# Designing a minibinder for a KNR4-like protein

The target is the KNR4-like cell wall assembly/cell proliferation coordinating protein from Actinomycetes.

Target sequence: MVPVVSGEPGPDWGGWGREMQKLAEVFASGFERVHGFSPGEHEVELVSPEDGAEAVGGLAEIGVEGNLLAFYAELGAVTLPDLGNGIWIDDAASVAEGITAGYRPTELDGALKESVVVFATDGGGAMFAVSATSGRVYRLSLGSLAGSVYEVGDVGWSVVGEDLWTFLDRLRNDLIEAVRT

Starting binder sequence: SEVEEEIEELLEEFLERVERYLEQFESFAERNGDNPDPIEAVARWLLKLIRQNARYLIRQIRYAIARARQ

The predicted pose of the binder on its target:
């Protein structure tokens, strides 16, 4: 008998992905009637176990840890161009390339001083980064990029999840609300 | 008109953001000198960001036009 300490299972990343695929379909199919113009292409990519294992291996090799690995074990890119400002979660290969090539931010300096992984962007010029230390997800805007260092000012940043799962759950709720309107 | 002013403001914000991306590219290229591989990679990434911003701009213009027709 395996004891259940918390009463909750761990995050169901694949379940989130499948639910988001369905919600994105509903959102896109009703979009033109509500807004008066055609939607962009919405896609939530689920990956095979083989592709997920390779993605996790590649990211772990360059020092990425935590829930982002669990996410990429089951999910690729997430493309929601009409949700809010638009949100794009990059696939694992794109994240790894940017870190290795040195153009994707890996460090915050200024108002925040942390190692991060930038994994997503929005249409308003923001970057979304998960802290390597705390697991918090930041939305970063209005800062400046100096190599792989994102310079964080006193304004233009916020915590959008205490961890990656909370951020994704918030994104799901945002899409549910977008479908209803 | 109000819709024209709204569109002009959106265009100015977009152009300012593109200019900042071009400055980032130039800074990165200066740091990486003769190595073409990372320069090509950053160019692809910044073009992706520009496309995301352009899609946002186009949607906001379409919203403004749709509101004006109501």
């Amino acid at each position: 008998m395996v004891p259940v300490v918390s009463g909750e299972p761990g995050p169901d990343w694949g379940g989130w992905g499948r639910e988001m695929q369905k919600l994105a379909e509903v959102f896109a199919s009703g979009f033109e009637r509500v807004h008066g113009f055609s939607p962009g292409e919405h896609e939530v990519e689920l990956v095979s176990p083989e592709d997920g294992a390779e993605a996790v291996g590649g990211l772990a090799e360059i020092g990425v840890e935590g829930n982002l690995l669990a996410f990429y074990a089951e999910l690729g890119a997430v493309t929601l161009p009409d949700l809010g400002n638009g949100i794009w979660i990059d696939d694992a290969a794109s994240v790894a390339e940017g870190i290795t090539a040195g153009y994707r931010p890996t460090e915050l300096d200024g108002a925040l001083k942390e190692s991060v992984v930038v994994f997503a962007t929005d249409g308003g010029g923001a970057m979304f980064a998960v802290s390597a230390t705390s697991g918090r997800v930041y939305r970063l805007s209005l800062g400046s990029l100096a190599g792989s260092v994102y310079e964080v000012g006193d304004v233009g940043w916020s915590v959008v999840g205490e961890d990656l799962w909370t951020f994704l759950d918030r994104l799901r709720n945002d899409l549910i609300e977008a479908v209803r309107t | 008109s109000e819709v024209e002013e709204e569109i002009e403001e959106l265009l100015e914000e977009f152009l300012e953001r593109v200019e900042r991306y071009l400055e980032q590219f130039e800074s990165f290229a200066e740091r990486n000198g003769d190595n073409p591989d990372p320069i090509e990679a950053v160019a692809r990434w910044l073009l992706k960001l520009i496309r995301q911003n352009a899609r946002y701009l186009i949607r906001q213009i379409r919203y403004a036009i749709a509101r004006a027709r109501q």

All structures here are computed, so every effect on binding is a prediction rather than a measurement.

## The H35 and Y103 patches

Problem: What does Y63->I, in helix 2 of the starting binder, do to predicted binding?

Solution: The predicted effect is neutral. The Y63 ring rests against target H35 and F37, whereas the smaller isoleucine keeps no lasting hold on the target. That aromatic contact seems dispensable here. The starting sequence remains the working design.

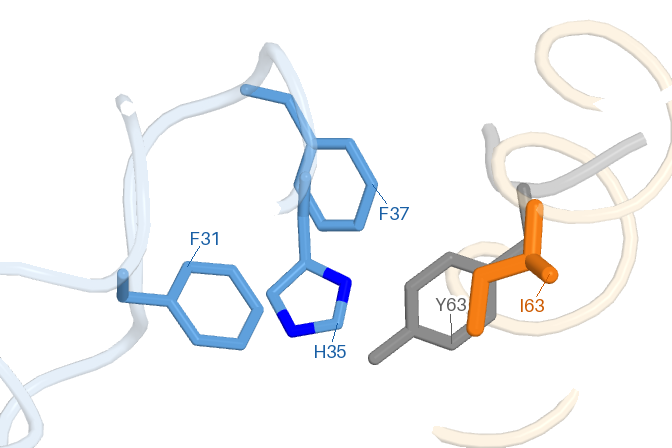
Y63->I beside target F31, H35 and F37, with the old side chain gray, the new one orange and target residues blue. Dashes in these pictures mark polar contacts in a single prediction; some don't hold up in repeat predictions, and the text doesn't count them.

Problem: How does the binder fare with V42->L, early in helix 2?

Solution: It is more likely to bind, by the model. Both side chains touch target Y103, but leucine reaches farther and may seat this end of the helix better. In keeping with that, binder P38 now meets target A101, the binder A41 backbone hydrogen-bonds to Y103, and binder W45 reaches target R104. L42 joins the working design.

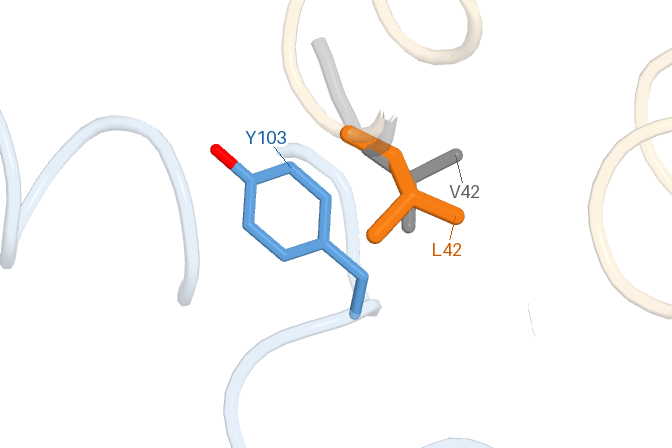
V42->L next to target Y103.

Problem: What follows from combining W45->Y and A66->R, both in helix 2?

Solution: The predicted effect is positive. Y45 keeps tryptophan's contact with target Y103 but gives up R104 and M127. Where alanine offered nothing, R66 lies against target H35 and hydrogen-bonds to the backbone of V34 and H35, a natural role for a long donor at the end of a target helix. Hydrogen bonds from the binder A41 backbone to Y103 and from binder R59 to the target D82 backbone disappear. The new anchor may outweigh these losses, but neither substitution is tested alone. Both are carried forward.

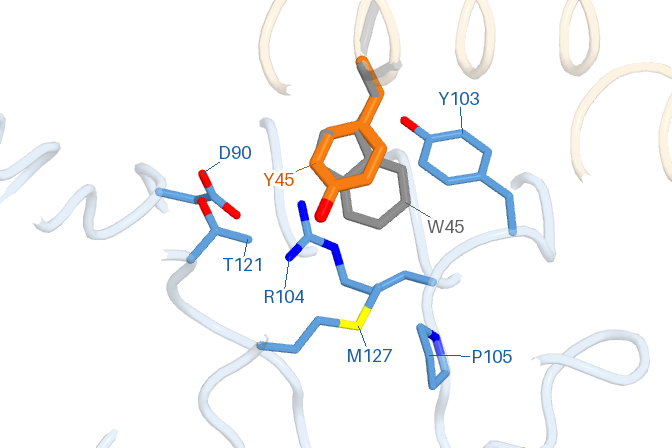
W45->Y among target residues including Y103, R104 and M127.

## The middle of helix 2

Problem: Suppose the working design takes Q52->H and R59->Q. How does the prediction respond?

Solution: The predicted effect is strongly negative. H52 still touches target W88 and hydrogen-bonds to it, but loses glutamine's bond to target T121. R59 lies against target F37 and D82, forms a salt bridge with D82 and bonds to the backbone of P81 and G84. The shorter, uncharged Q59 retains only a hydrogen bond to D82. Binder F28 also leaves target A101. Dismantling the arginine network is a plausible cause, though H52 may contribute. Neither is kept.

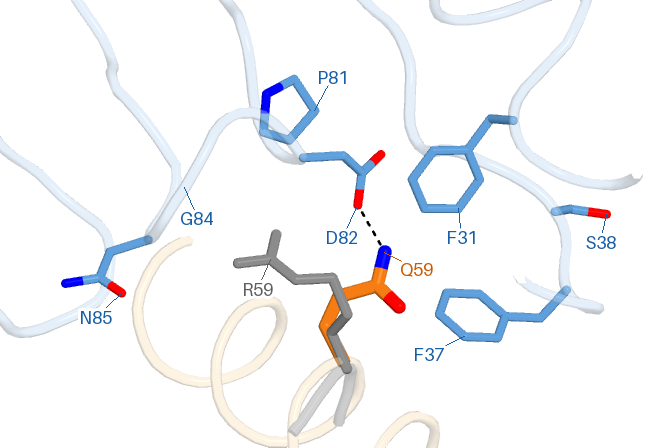
R59->Q with target F37, P81, D82, G84 and their neighbors.

Problem: Where does the pair Q52->L and Y63->S leave the binder?

Solution: This design is less likely to bind, by the model. Leucine preserves the contact with target W88 but cannot hydrogen-bond to T121. Serine gives up the ring contact with target F37 and the hydrogen bond that Y63 makes to H35 in the working design. New bonds from binder Q24 and R55 to the target backbone, at Y103 and S38 respectively, do not make up the difference. Since Y63->I was tolerated earlier, suspicion falls on position 52, without proof. The working design stands.

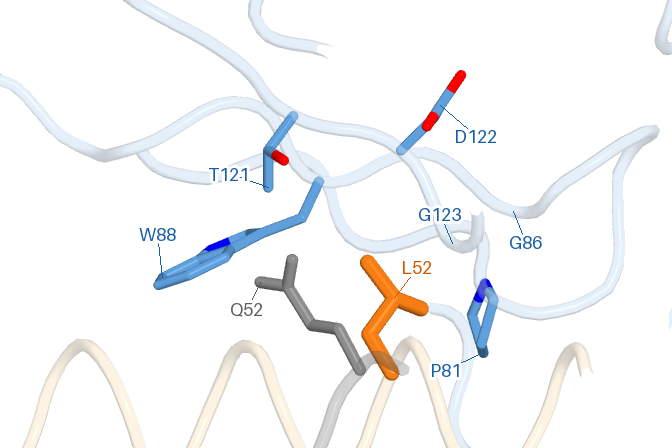
Q52->L near target W88, T121 and surrounding residues.

## Helix 1 and the glycine-rich stretch

Problem: What happens when helix 1 carries R17->I?

Solution: The predicted effect is neutral. Arginine lies against target G124, and isoleucine touches the neighboring G125 instead. These glycines offer backbone with no charged side chain to pair with, which may explain why the positive charge is expendable. R17 stays.

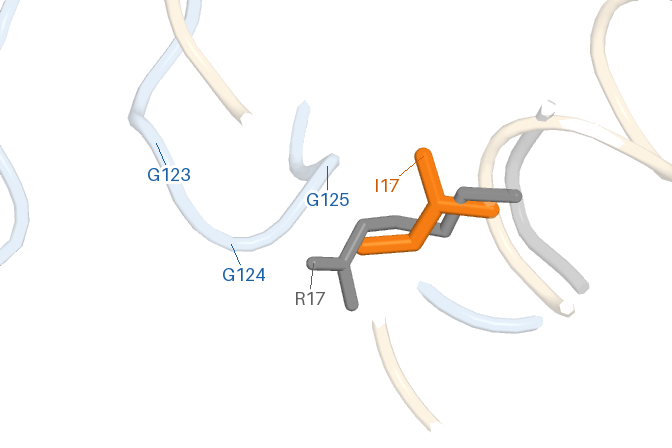
R17->I opposite target G123, G124 and G125.

Problem: How do the adjacent helix 2 substitutions Q52->R and N53->Q affect the design?

Solution: It is about as likely to bind as the working design, by the model. R52 maintains both the contact with target W88 and the hydrogen bond to T121. It adds a salt bridge to target D90, but binder K48 loses its own, so D90 simply changes partners. Q53 settles against target G123 and G125, which asparagine only grazes, and binder Y56 gains a hydrogen bond to target N85. The result suggests that another long polar residue can do the job of Q52. The pair is not adopted.

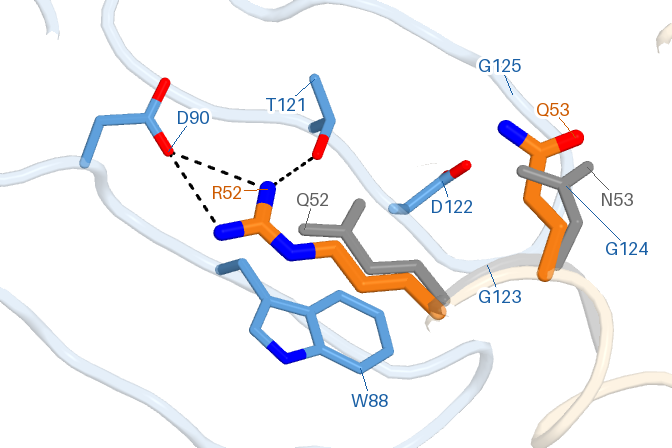
Q52->R and N53->Q with target W88, D90, T121 and the stretch through G125.

Problem: Consider F28->W in helix 1 together with R44->N in helix 2. What is the outcome?

Solution: The predicted effect is negative. Tryptophan covers the same target residues as phenylalanine: A101, G102 and Y103. Asparagine, short and uncharged, loses arginine's salt bridge to target E97. Nearby, binder P38 parts from A101 and binder A41 from E97. The missing charge pair, displacement by the bulkier ring, or both could be responsible. F28 and R44 remain.

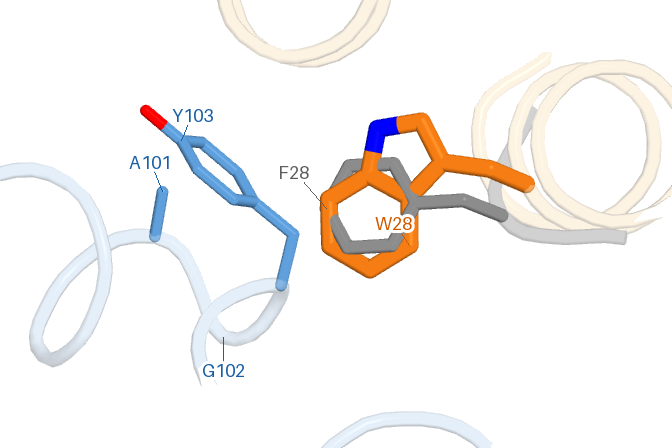
F28->W against target A101, G102 and Y103.

Problem: What comes of pairing R17->I in helix 1 with Y63->F in helix 2?

Solution: The model sees little change in the likelihood of binding. I17 only skims target G124 and G125 this time. F63 lies against target H35 and F37 but lacks the hydroxyl that bonds to H35, while binder N53 gains a hydrogen bond to the target G123 backbone. The tyrosine hydroxyl thus appears optional. The working design is unchanged.

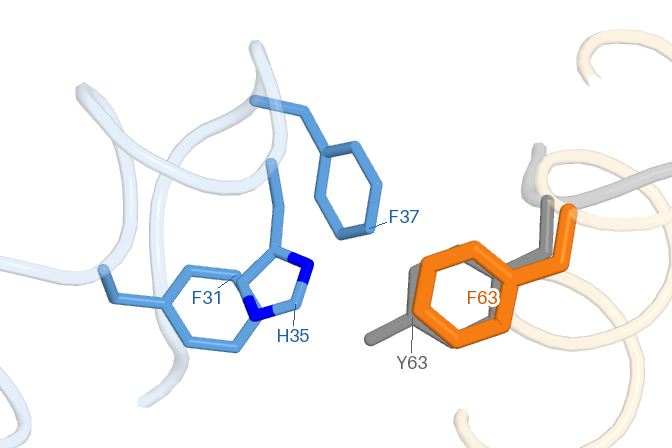
Y63->F alongside target F31, H35 and F37.

## Around D82 and H35

Problem: How does the design respond to R55->Q and R66->H, in the later turns of helix 2?

Solution: The predicted effect is neutral. Q55 gives up arginine's salt bridge to target D82 and only brushes P81 and W88. H66 keeps the contact with target H35 and the bond to its backbone, but not the bond to V34. Binder F28 loses target A101, and binder Y63 loses its hydrogen bond to H35. Either these interactions matter little or the substitutions offset each other. The pair is set aside.

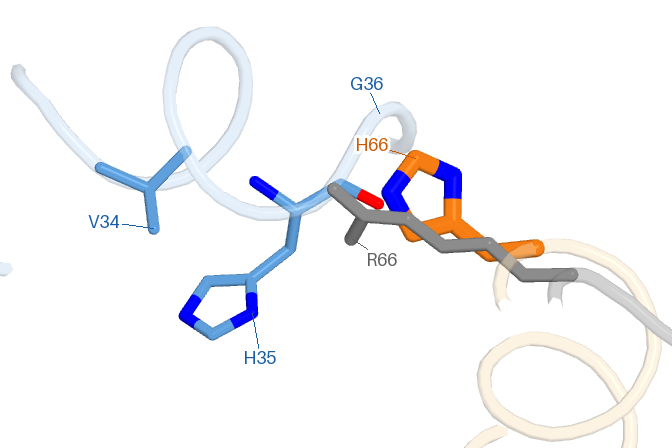
R66->H beside target V34, H35 and G36.

Problem: And if R55->Q is combined with Q60->M, also in helix 2?

Solution: The binder is more likely to bind, by the model. Q55 again loses the salt bridge to target D82, lying just within reach of G40, P81 and W88. Neither glutamine nor methionine at position 60 engages the target consistently. The contacts do not explain the gain, and neither substitution is tested alone. Both enter the working design.

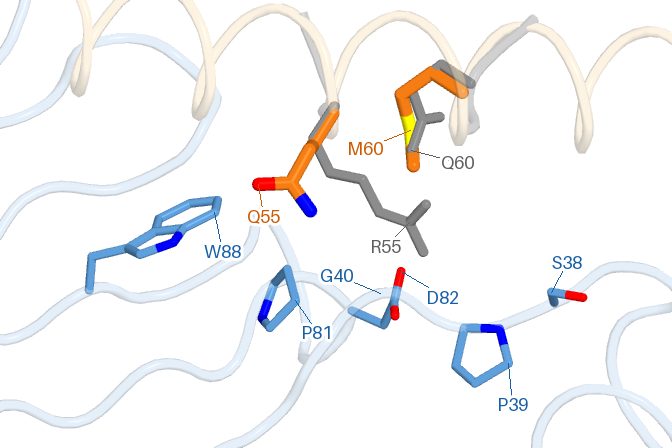
R55->Q and Q60->M, with target residues including G40, P81, D82 and W88.

## The A101 patch and the surface toward W88

Problem: What is the effect of F28->L in helix 1?

Solution: The predicted effect is negative. Phenylalanine spreads across target A101, G102 and Y103, whereas leucine makes only glancing contact with A101. Being hydrophobic is apparently not enough: this patch seems to need the reach and flat face of a ring. F28 is retained.

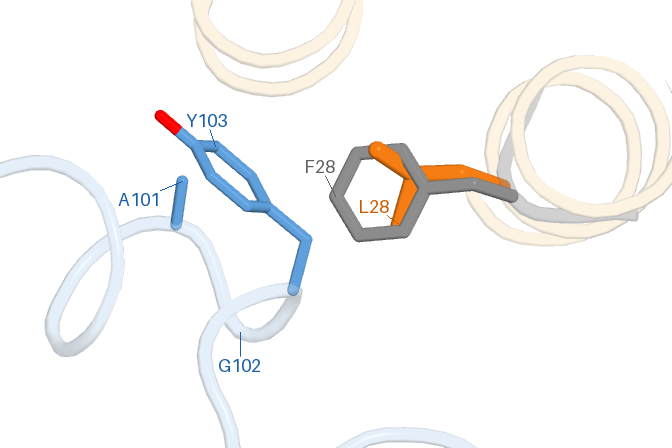
F28->L facing target A101, G102 and Y103.

Problem: What do A41->V and R66->I, near opposite ends of helix 2, do together?

Solution: They make the design much less likely to bind, by the model. Alanine fits against target E97 and Y103, while the branched valine touches E97 and A101 and loses Y103. I66 shifts to target G36 and F37, and its side chain cannot supply arginine's bonds to the V34 and H35 backbone. Binder N53 gains a bond to the target G123 backbone, but binder R17, F28 and P38 lose target G124, Y103 and A101, respectively. Such scattered losses suggest a shifted fit, for which either substitution could be responsible. Both are dropped.

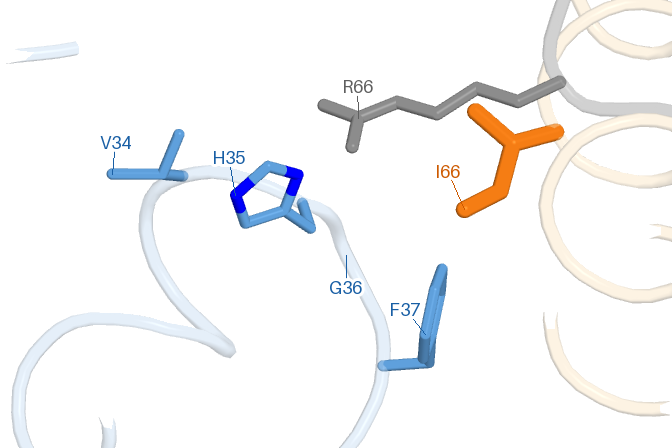
R66->I near target V34, H35, G36 and F37.

Problem: How does reversing a helix 1 charge with R17->D play out?

Solution: The predicted effect is neutral. Aspartate trades arginine's contact with target G124 for a faint touch on G124 and G125. With positive, hydrophobic and negative side chains all performing alike, position 17 seems to contribute little. The working design keeps R17.

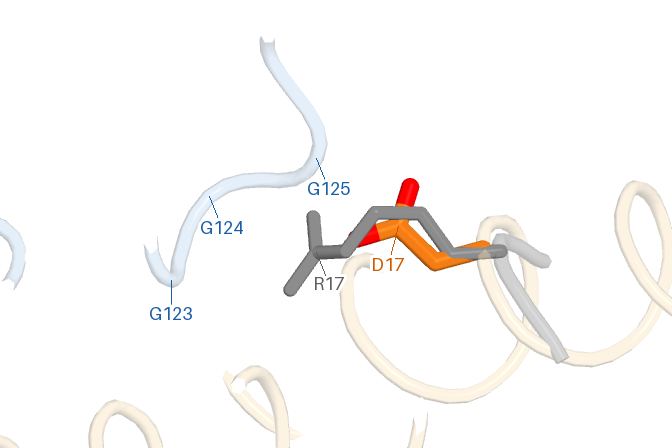
R17->D by target G123, G124 and G125.

Problem: What about the charge reversal K48->E in helix 2?

Solution: By the model, binding is about as likely as before. Lysine's salt bridge to target D90 disappears, and glutamate merely grazes W88. The bridge may be worth little because water competes for both charges. K48 stays in place.

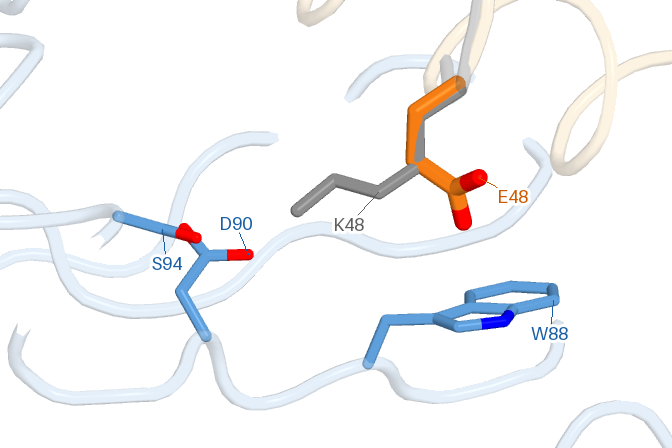
K48->E near target W88, D90 and S94.

Problem: How does the binder fare with Q52->I in the middle of helix 2?

Solution: The predicted effect is strongly negative. Glutamine rests on target W88 and hydrogen-bonds to T121, but with isoleucine the model finds no reliable binding arrangement, so new contacts cannot be read. Isoleucine has no polar tip and branches close to the backbone, and either feature could matter. This single substitution supports the importance of position 52: the designs with H, L or I all decline, while the one with R, which keeps the T121 bond, holds level. Q52 is retained.

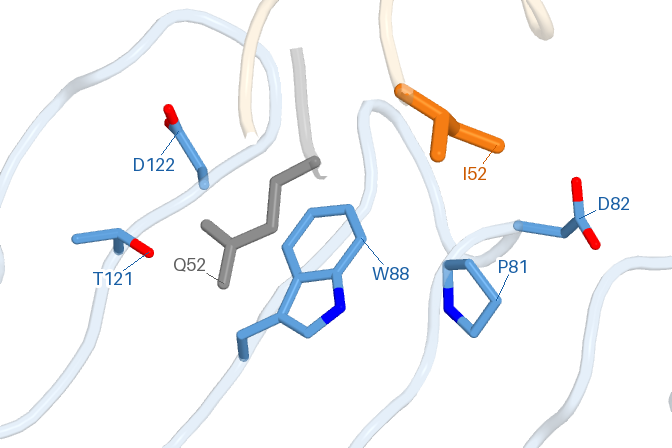
Q52->I with target W88, T121 and nearby residues.

## What the target asks of a binder

The best design overall carries V42->L, W45->Y, R55->Q, Q60->M and A66->R. By the model, it is far more likely to bind than the starting sequence, and its interface is predicted with confidence.

Final binder sequence: SEVEEEIEELLEEFLERVERYLEQFESFAERNGDNPDPIEALARYLLKLIRQNAQYLIRMIRYAIRRARQ

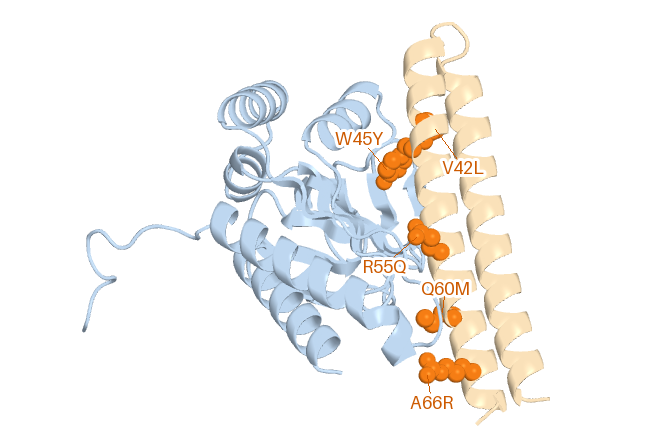
The final complex, with the target pale blue, the binder pale orange and side chains that differ from the start as orange spheres.

Around target A101 to Y103, the predictions favor close nonpolar contact, with phenylalanine at binder position 28 and leucine at 42. At binder position 52, they favor a long polar side chain that can lie on target W88 while hydrogen-bonding to T121.

Evidence from paired substitutions is less certain. It favors binder R59 for target D82 and the nearby backbone, binder R44 for target E97, a small residue at 41, and a hydrogen-bond donor at 66 for the target backbone around H35. Binder Y45, Q55 and M60 belong to favored combinations, but their individual worth is unknown.

Binder positions 17, 48 and 63 tolerate the single substitutions tried, so a visible contact is not always an important one. The predictions argue most directly against isoleucine at 52 and leucine at 28, and more tentatively against giving up the polar anchors at 44, 59 and 66.